# Sequence changes in a minibinder for an AraC effector-binding domain

Target, from an Actinomycetes AraC effector-binding domain-containing protein: MDIETRGAQPYAAVRATVTLETFAKIAHRFPEVMQWLADRELPILGAPFFRYLRVSGDEFEVEAGIPTIAEVPDEGEVFTATLPAGQYVVAVHEGSPDGLAAVTEGLLAHTVRFDRDGDRWGARLETYFTDPAVEPDSSKWTTEVAIRLAD

Starting minibinder, 89 residues: GDDDDDDDVDDDDDDDRDDAILRLLKEIMEEFNSVDIDKLPDDKKDKFLRIKDMVQDYIDAIESGDGDVNVDFRIVFILFFFFFKIIIN

Here is the predicted structure of the unmutated complex.
Amino acid sequence: MDIETRGAQPYAAVRATVTLETFAKIAHRFPEVMQWLADRELPILGAPFFRYLRVSGDEFEVEAGIPTIAEVPDEGEVFTATLPAGQYVVAVHEGSPDGLAAVTEGLLAHTVRFDRDGDRWGARLETYFTDPAVEPDSSKWTTEVAIRLAD
Amino acid sequence: GDDDDDDDVDDDDDDDRDDAILRLLKEIMEEFNSVDIDKLPDDKKDKFLRIKDMVQDYIDAIESGDGDVNVDFRIVFILFFFFFKIIIN
């Protein structure tokens, strides 16, 4: 278990409430975020990520996000927000993303105090670093789970 | 008596997820087919075709019932992000 101190990070995103069966729909909407950034000449400053705002039984409130330089006014379904600064517990996974549930369970088993209130999380992140056009073997892909600790 | 409910419960969850992923991969393939690849620079064209081939391989694996291929919605997210990164200019 690694603990990292992170600064605040602005991002652009779309948000949806999904189940495991409907999770693909938020992934499908991600091109809207990409186009939205391009239209505004806002930079992509990091890897794409999911932010889980609420995890309650079979239901997830999730953002599909892209780091960028600042929050800007929004008038549609795409919005900007900021990942909170603080301490995060972090685990890096090498392999297919279907292994991420076990990585997350491992982090949650620690007795540290997470930034959470019931089923809501301050920041619970999955970040995807590997470009498939460069590395088509998904067993070599690198992903990260990061969960913010209580202050 | 003879009861297939156990098979329905376990298999339904996996089958429903695979069906949802398959539909989305096919929607992504429609986006790929709408792109005029002759207008892309050669290096972007190569990357585009690699990702398109990967999406087709996942579709083929799911439709063939290959149980060794585990397609997760996160794979869809990754493929779509890096595909769209190529074509947005």

The site combined a hydrophobic surface, including target Phe23, Phe30, Met34, Phe50 and Tyr128, with acidic Asp98 and Glu126 and a stretch bearing Pro132, Ala133 and Trp141. Binder helix 4 supplied most of the contacts, flanked by helices 2 and 3.

All structures and binding effects described here were predicted by computation, not measured. Each variant was built on and compared with the template, meaning the best design so far, and every change was in the binder.

## Phe73 to Met and Arg74 to Met

Two helix 4 residues became methionine. Phe73 had rested on target Phe23, Ala24 and Phe50, while Arg74 had formed a salt bridge with target Glu126 and a hydrogen bond to Tyr128. The variant scored far below the template. No reliable pose emerged, so lost aromatic packing and lost charge pairing both remained possible causes.

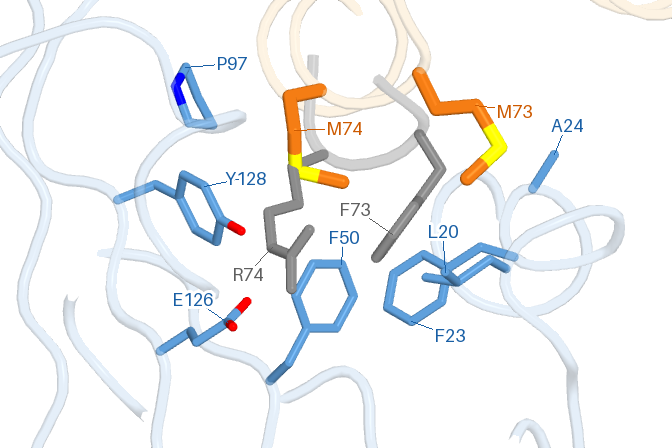
Phe73 to Met and Arg74 to Met near target Phe23, Phe50 and Glu126, with old side chains gray, new ones orange and target residues blue. Here and below, any dashes link polar atoms that lie close in one sampled model; the text counts only contacts that most of the models share.

## Arg50 to Tyr and Phe73 to Met

The same Met73 was paired with tyrosine in place of helix 3 Arg50, which had hydrogen-bonded to the backbone of target Ala133. Together they were predicted to diminish binding greatly. The binder again could not be placed with confidence. The shared methionine was a suspect, though it was never tested alone.

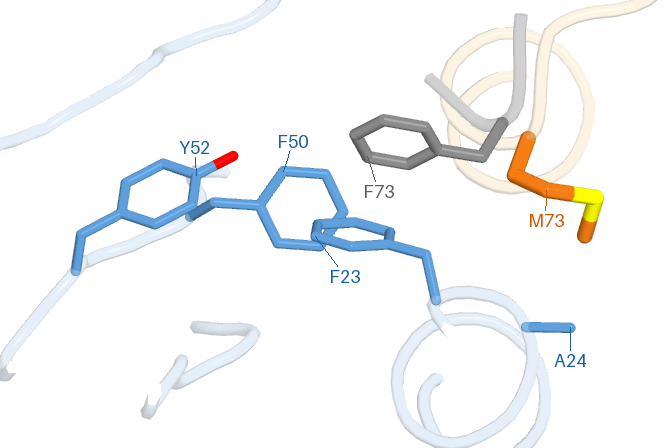
Phe73 to Met beside target Phe23, Ala24 and Phe50.

## Asp13 to Ala and Phe77 to Arg

Asp13, in helix 1, had no stable target contact, whereas Phe77, in helix 4, lay among target Ala27, Phe30, Phe50 and Tyr128. With alanine and arginine in their places, the design was far inferior by the score. Its pose was uncertain, but burying a charge among hydrophobic residues was a plausible cost.

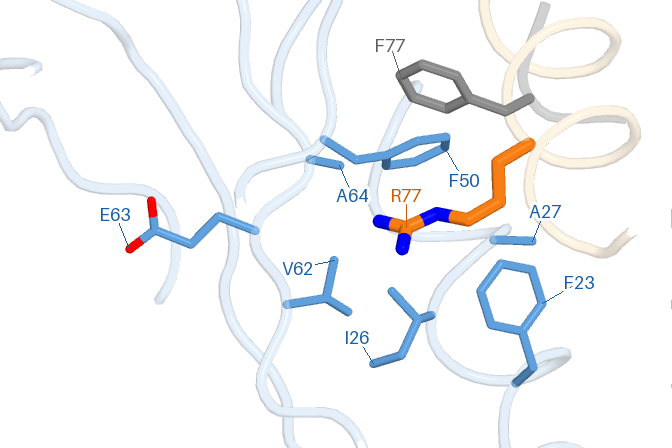
Phe77 to Arg near target Phe23, Ala27 and Phe50.

## Phe77 to Trp and Phe80 to Leu

Phe77 grew to tryptophan, and Phe80, a turn away against target His28 and Pro31, became leucine. This pair scored below the template. Trp77 kept most of the old contacts, but Leu80 only grazed target Ala27 and His28, and binder Arg74 left target Leu100. Crowding at 77 or thinner packing at 80 could have been responsible.

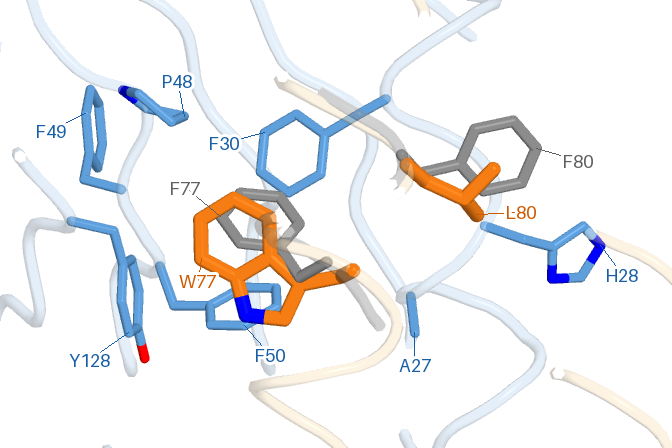
Phe77 to Trp and Phe80 to Leu with target His28, Phe30 and Phe50.

## Asp72 to Ala

Alanine replaced Asp72, which brushed target Pro97 and Asp98 from the loop before helix 4. The change was predicted to diminish binding. Ala72 made no lasting contact, and packing shifted elsewhere, with binder Val71 reaching target Asp98. The contacts gave no clear explanation, although aspartate can stabilize the start of a helix.

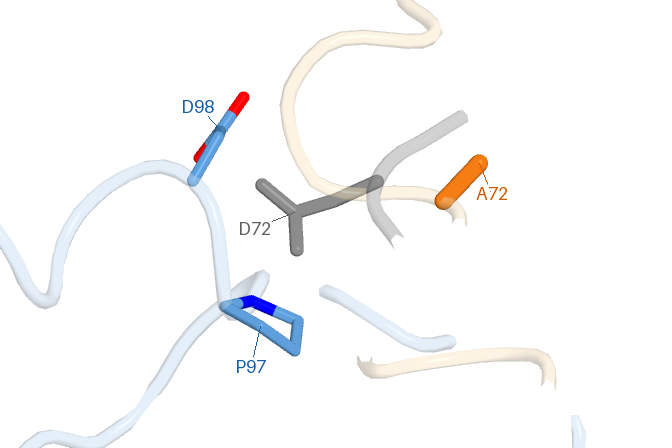
Asp72 to Ala beside target Pro97 and Asp98.

## Asp5 to Leu and Phe82 to His

Asp5, a loop residue without steady contacts, became leucine, and helix 4 Phe82, against target Thr130, Asp131 and Pro132, became histidine. The variant scored above the template and replaced it. His82 still met target Asp131 and Pro132 and hydrogen-bonded to the Thr130 backbone. A polar ring may have suited this loop better, though its effect was not separated from that of Leu5.

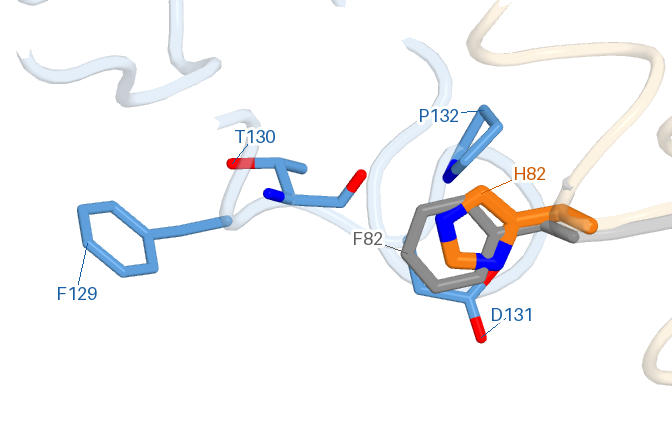
Phe82 to His with target Thr130, Asp131 and Pro132.

## Ile75 to His

Histidine was next tried at helix 4 Ile75, which in this template touched target Pro97. The result was inferior by the score. His75 reached target Trp141 as well as Pro97, so the added contact brought no benefit. These nonpolar rings perhaps preferred an aliphatic partner.

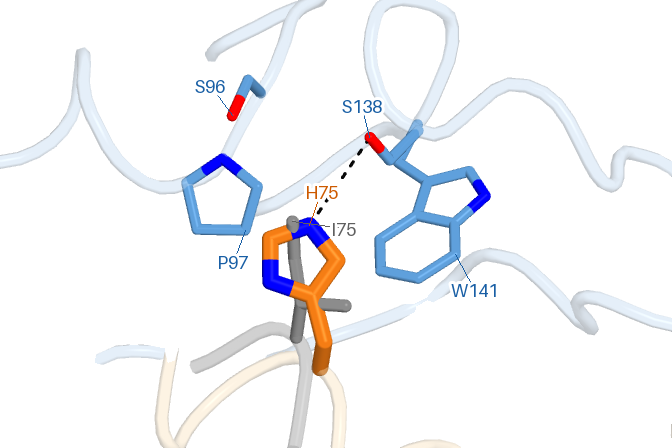
Ile75 to His near target Pro97 and Trp141.

## Asp3 to Glu and Ile88 to Thr

Loop residue Asp3, with no regular target partner, became glutamate, while Ile88, on target Met34 at the end of helix 4, became threonine. The combination was predicted to diminish binding. Glu3 stayed free and Thr88 scarcely reached Met34. Reduced hydrophobic contact may have mattered in this template, but neither change was isolated.

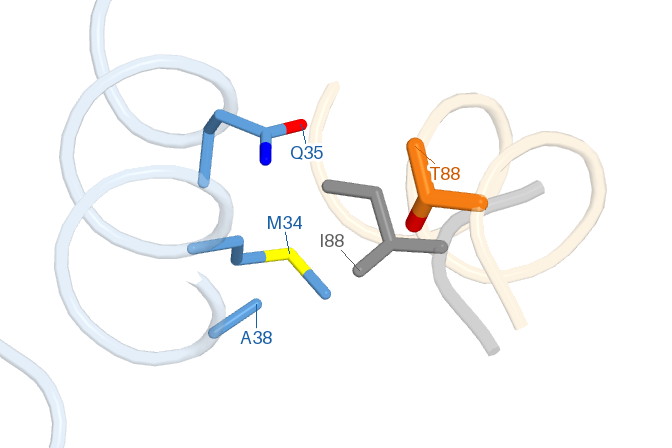
Ile88 to Thr near target Met34, Gln35 and Ala38.

## Phe77 to Ala

Alanine removed the ring of Phe77, which had contacted target Ala27, Phe30, Pro48, Phe50 and Tyr128. This single change was predicted to boost binding greatly, and it was carried forward.

Ala77 still touched target Ala27, Phe30 and Phe50. Binder Asn70 gained a hydrogen bond to target Ser96, binder Phe73 reached target Ala27, and binder Arg74 met target Phe23 while losing its hydrogen bond to Tyr128. The ring had probably been too bulky, and its removal may have let the helix settle more comfortably.

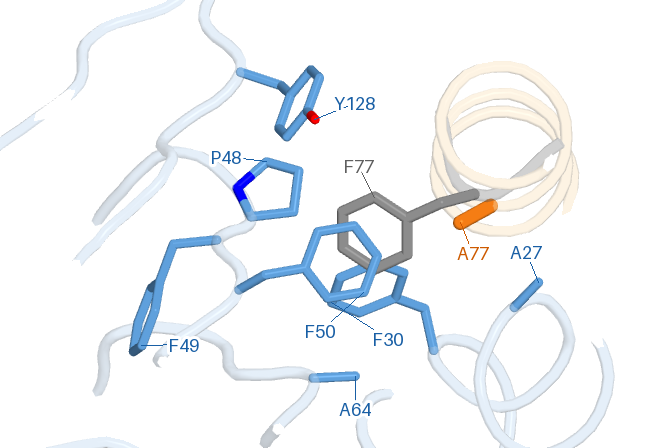
Phe77 to Ala among target Ala27, Phe30, Phe50 and Tyr128.

## Leu24 to Ala and Ile88 to Val

Two side chains were shortened: helix 2 Leu24, which leaned on target Ala24 and His28, and Ile88, on target Met34. The variant scored far below the template. Both replacements made only glancing contact, and binder Phe73 lost target Ala24 and Ala27. Trimming here seemed to remove useful support, though each position's share was unknown.

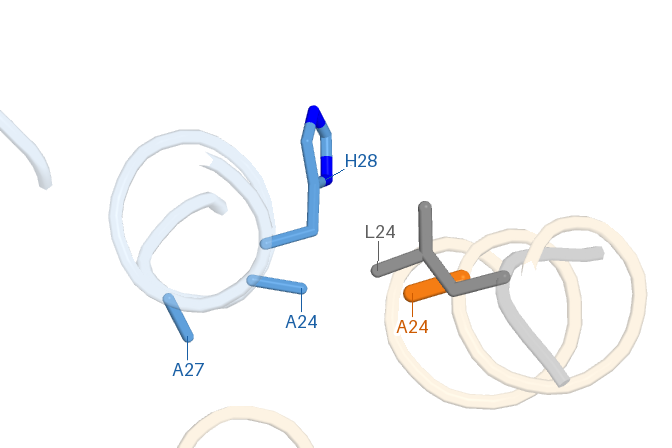
Binder Leu24 to Ala opposite target Ala24, Ala27 and His28.

## Leu79 to Phe and Phe81 to Arg

In helix 4, Leu79 had touched target Pro132, and Phe81 had nestled among target Phe30, Met34, Pro48 and Ile66. Changing them to phenylalanine and arginine gave a design far inferior by the score. There was no dependable pose. A charge in that hydrophobic pocket was the likelier problem, but extra bulk at 79 could also have contributed.

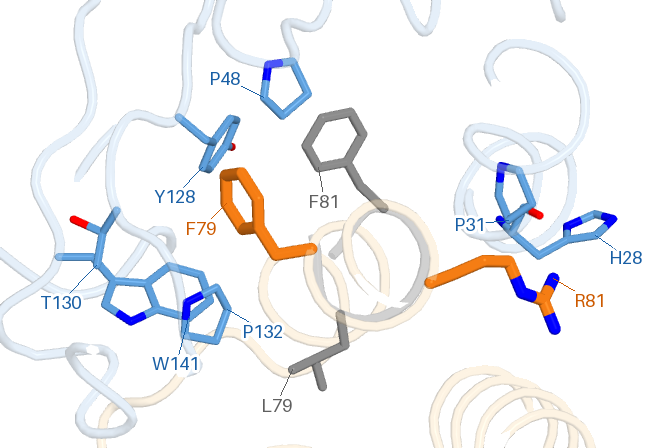
Leu79 to Phe and Phe81 to Arg, overlaid on the template's pose, near target Pro31, Pro48 and Pro132.

## Asp13 to Ser and Ile75 to Tyr

Serine replaced Asp13, now near the like charge of target Glu21, and tyrosine replaced Ile75, now against target Pro97, Ser138 and Trp141. The pair was predicted to diminish binding sharply. Ser13 skimmed Glu21, and Tyr75 added contact with target Tyr128 and a hydrogen bond to the Gly95 backbone. Binder Leu24, however, lost target Ala24, suggesting that the larger ring may have shifted the binder.

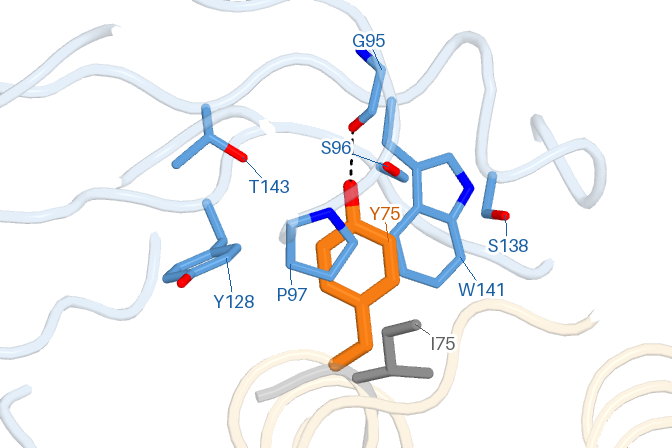
Ile75 to Tyr with target Gly95, Pro97, Tyr128 and Trp141.

## Arg74 to Leu

Leucine took the place of Arg74, which paired with target Glu126 and hydrogen-bonded to the Pro97 backbone. This variant scored far below the template. Leu74 preserved the packing against target Phe23, Phe50, Pro97 and Tyr128 but made neither polar interaction. Hydrophobic contact alone was apparently insufficient beside the acidic Glu126.

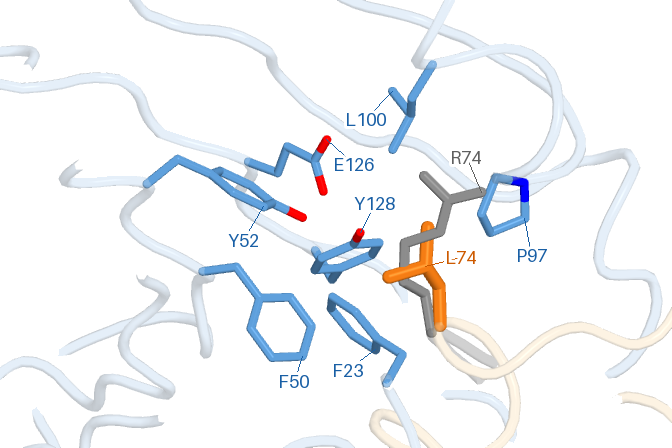
Arg74 to Leu among target Phe50, Pro97, Glu126 and Tyr128.

## Ile28 to Leu and Arg74 to Lys

The same salt-bridging arginine became lysine, and helix 2 Ile28, which had no consistent target contact, became leucine. Superior by the score, this variant became the template. Lys74 kept the bridge to target Glu126 and hydrogen-bonded to Tyr52, giving up Pro97, while binder Leu28 stayed off the interface. The shorter cation may have fitted better, although an internal effect of Leu28 could not be excluded.

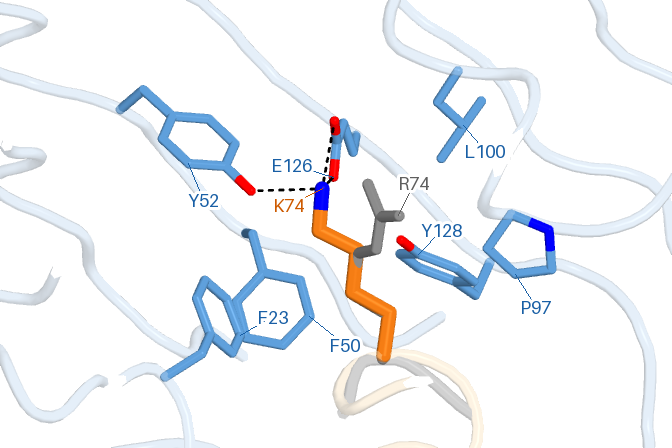
Arg74 to Lys with target Tyr52, Glu126 and Tyr128.

## Ala20 to Gly and Phe80 to Tyr

Helix 2 Ala20, lightly touching target Ala24, became glycine, and Phe80, on target His28 and Pro31, became tyrosine. The variant scored about level with the template, which was retained. Gly20 had no steady contact and binder Met54 lost target Trp141, but Tyr80 kept the old ring's partners, suggesting that the hydroxyl was tolerated.

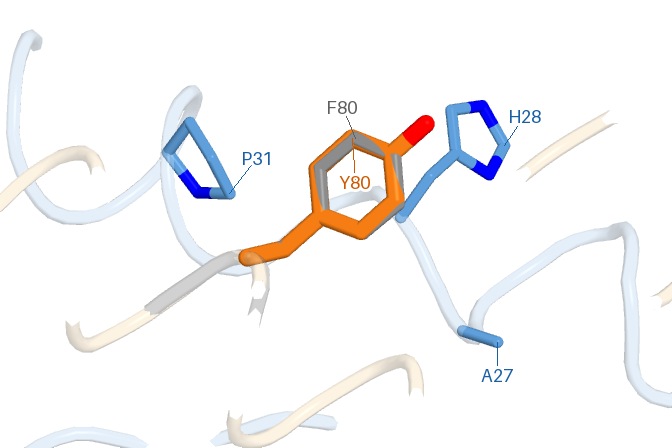
Phe80 to Tyr beside target His28 and Pro31.

## Asp6 to Met and Ile88 to Thr

Methionine replaced the noncontacting loop residue Asp6, and threonine replaced Ile88, which now reached target Ala38 as well as Met34. Predicted binding was essentially unchanged, and neither change was kept. Neither new residue held a target contact. Packing at 88 thus appeared dispensable in this template, unless Met6 offset its loss.

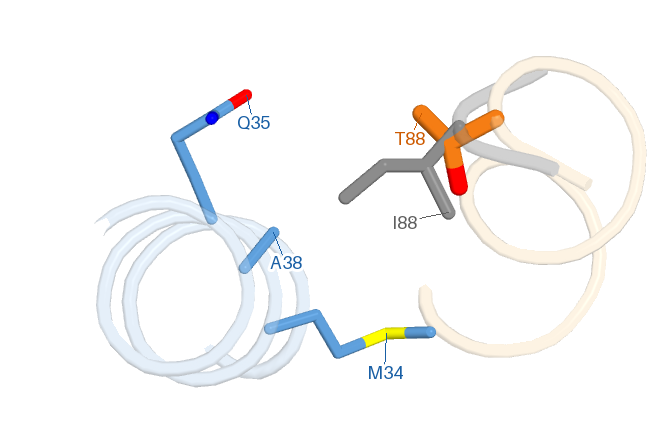
Ile88 to Thr opposite target Met34 and Ala38.

## Val9 to Leu and Phe80 to Tyr

Tyrosine was again substituted for Phe80 against target His28 and Pro31, this time with leucine for Val9, off the interface in helix 1. The design was comparable by the score, so the template stood. Leu9 found no partner and Tyr80 maintained the ring's contacts, consistent with either aromatic residue serving here.

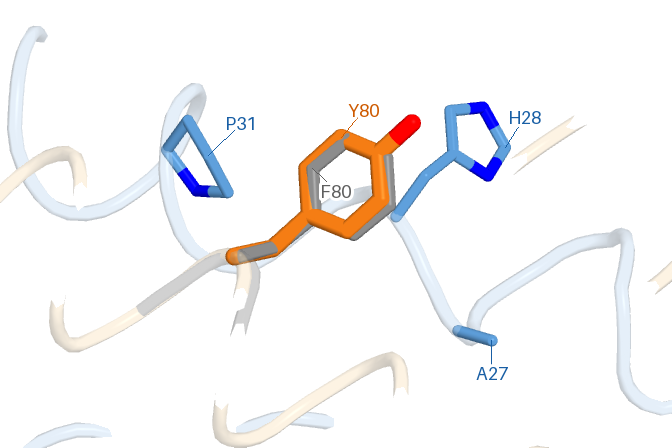
Phe80 to Tyr near target Ala27, His28 and Pro31.

## Asp3 to Ile

Asp3, in the N-terminal loop and lacking a stable target contact, became isoleucine. The variant scored about the same as the template and was not adopted. Ile3 also stayed clear of the target, which probably explained the indifference, although binder Met54 lost contact with target Trp141.

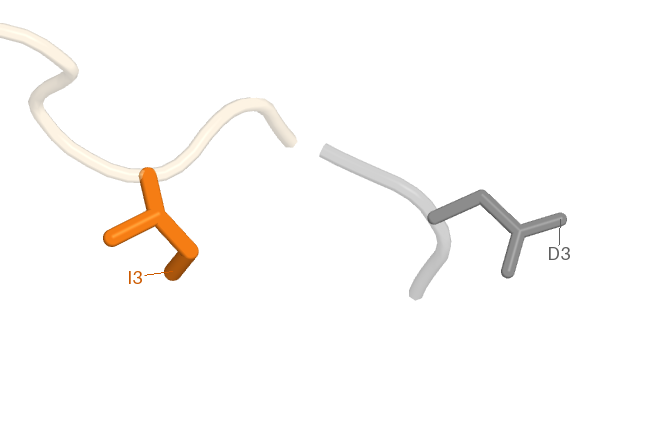
Asp3 to Ile, with the old binder overlaid on the new pose and no target residue near enough to draw.

## The final design and the target's preferences

Best design overall: GDDDLDDDVDDDDDDDRDDAILRLLKELMEEFNSVDIDKLPDDKKDKFLRIKDMVQDYIDAIESGDGDVNVDFKIVAILFFHFFKIIIN

This design carried Asp5 to Leu, Ile28 to Leu, Arg74 to Lys, Phe77 to Ala and Phe82 to His. It scored far above the start, with a confidently predicted interface.

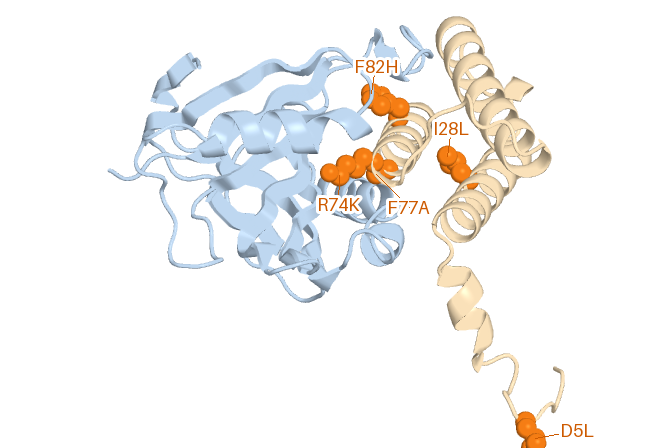
The final complex, with the target pale blue, the binder pale orange and side chains that differ from the start as orange spheres.

The predictions favored a largely hydrophobic helix 4 with a small residue at 77 and a positive charge at 74. Alanine facing target Phe30 and Phe50 gave the clearest gain, and lysine or arginine supplied a partner for target Glu126. Isoleucine was preferred at 75. Histidine suited 82, although its hydrogen bond to target Thr130 was absent from the final model.

Around these, the favored binder kept hydrophobic Leu24, Phe73 and Phe81 and an aromatic ring at 80, preferences inferred only from paired changes. Binder Asn70 hydrogen-bonded to target Ser96 and Asp98, while binder Lys47 and Arg50 engaged target Asp131 and Ala133. Binder Asp72 was better than alanine despite scant contact.

The predictions argued against bulk at 77, a neutral residue at 74 and polar rings at 75, and, less directly, against arginine at 77 or 81. Fit and charge pairing appeared to matter more than how much of the target any one side chain touched.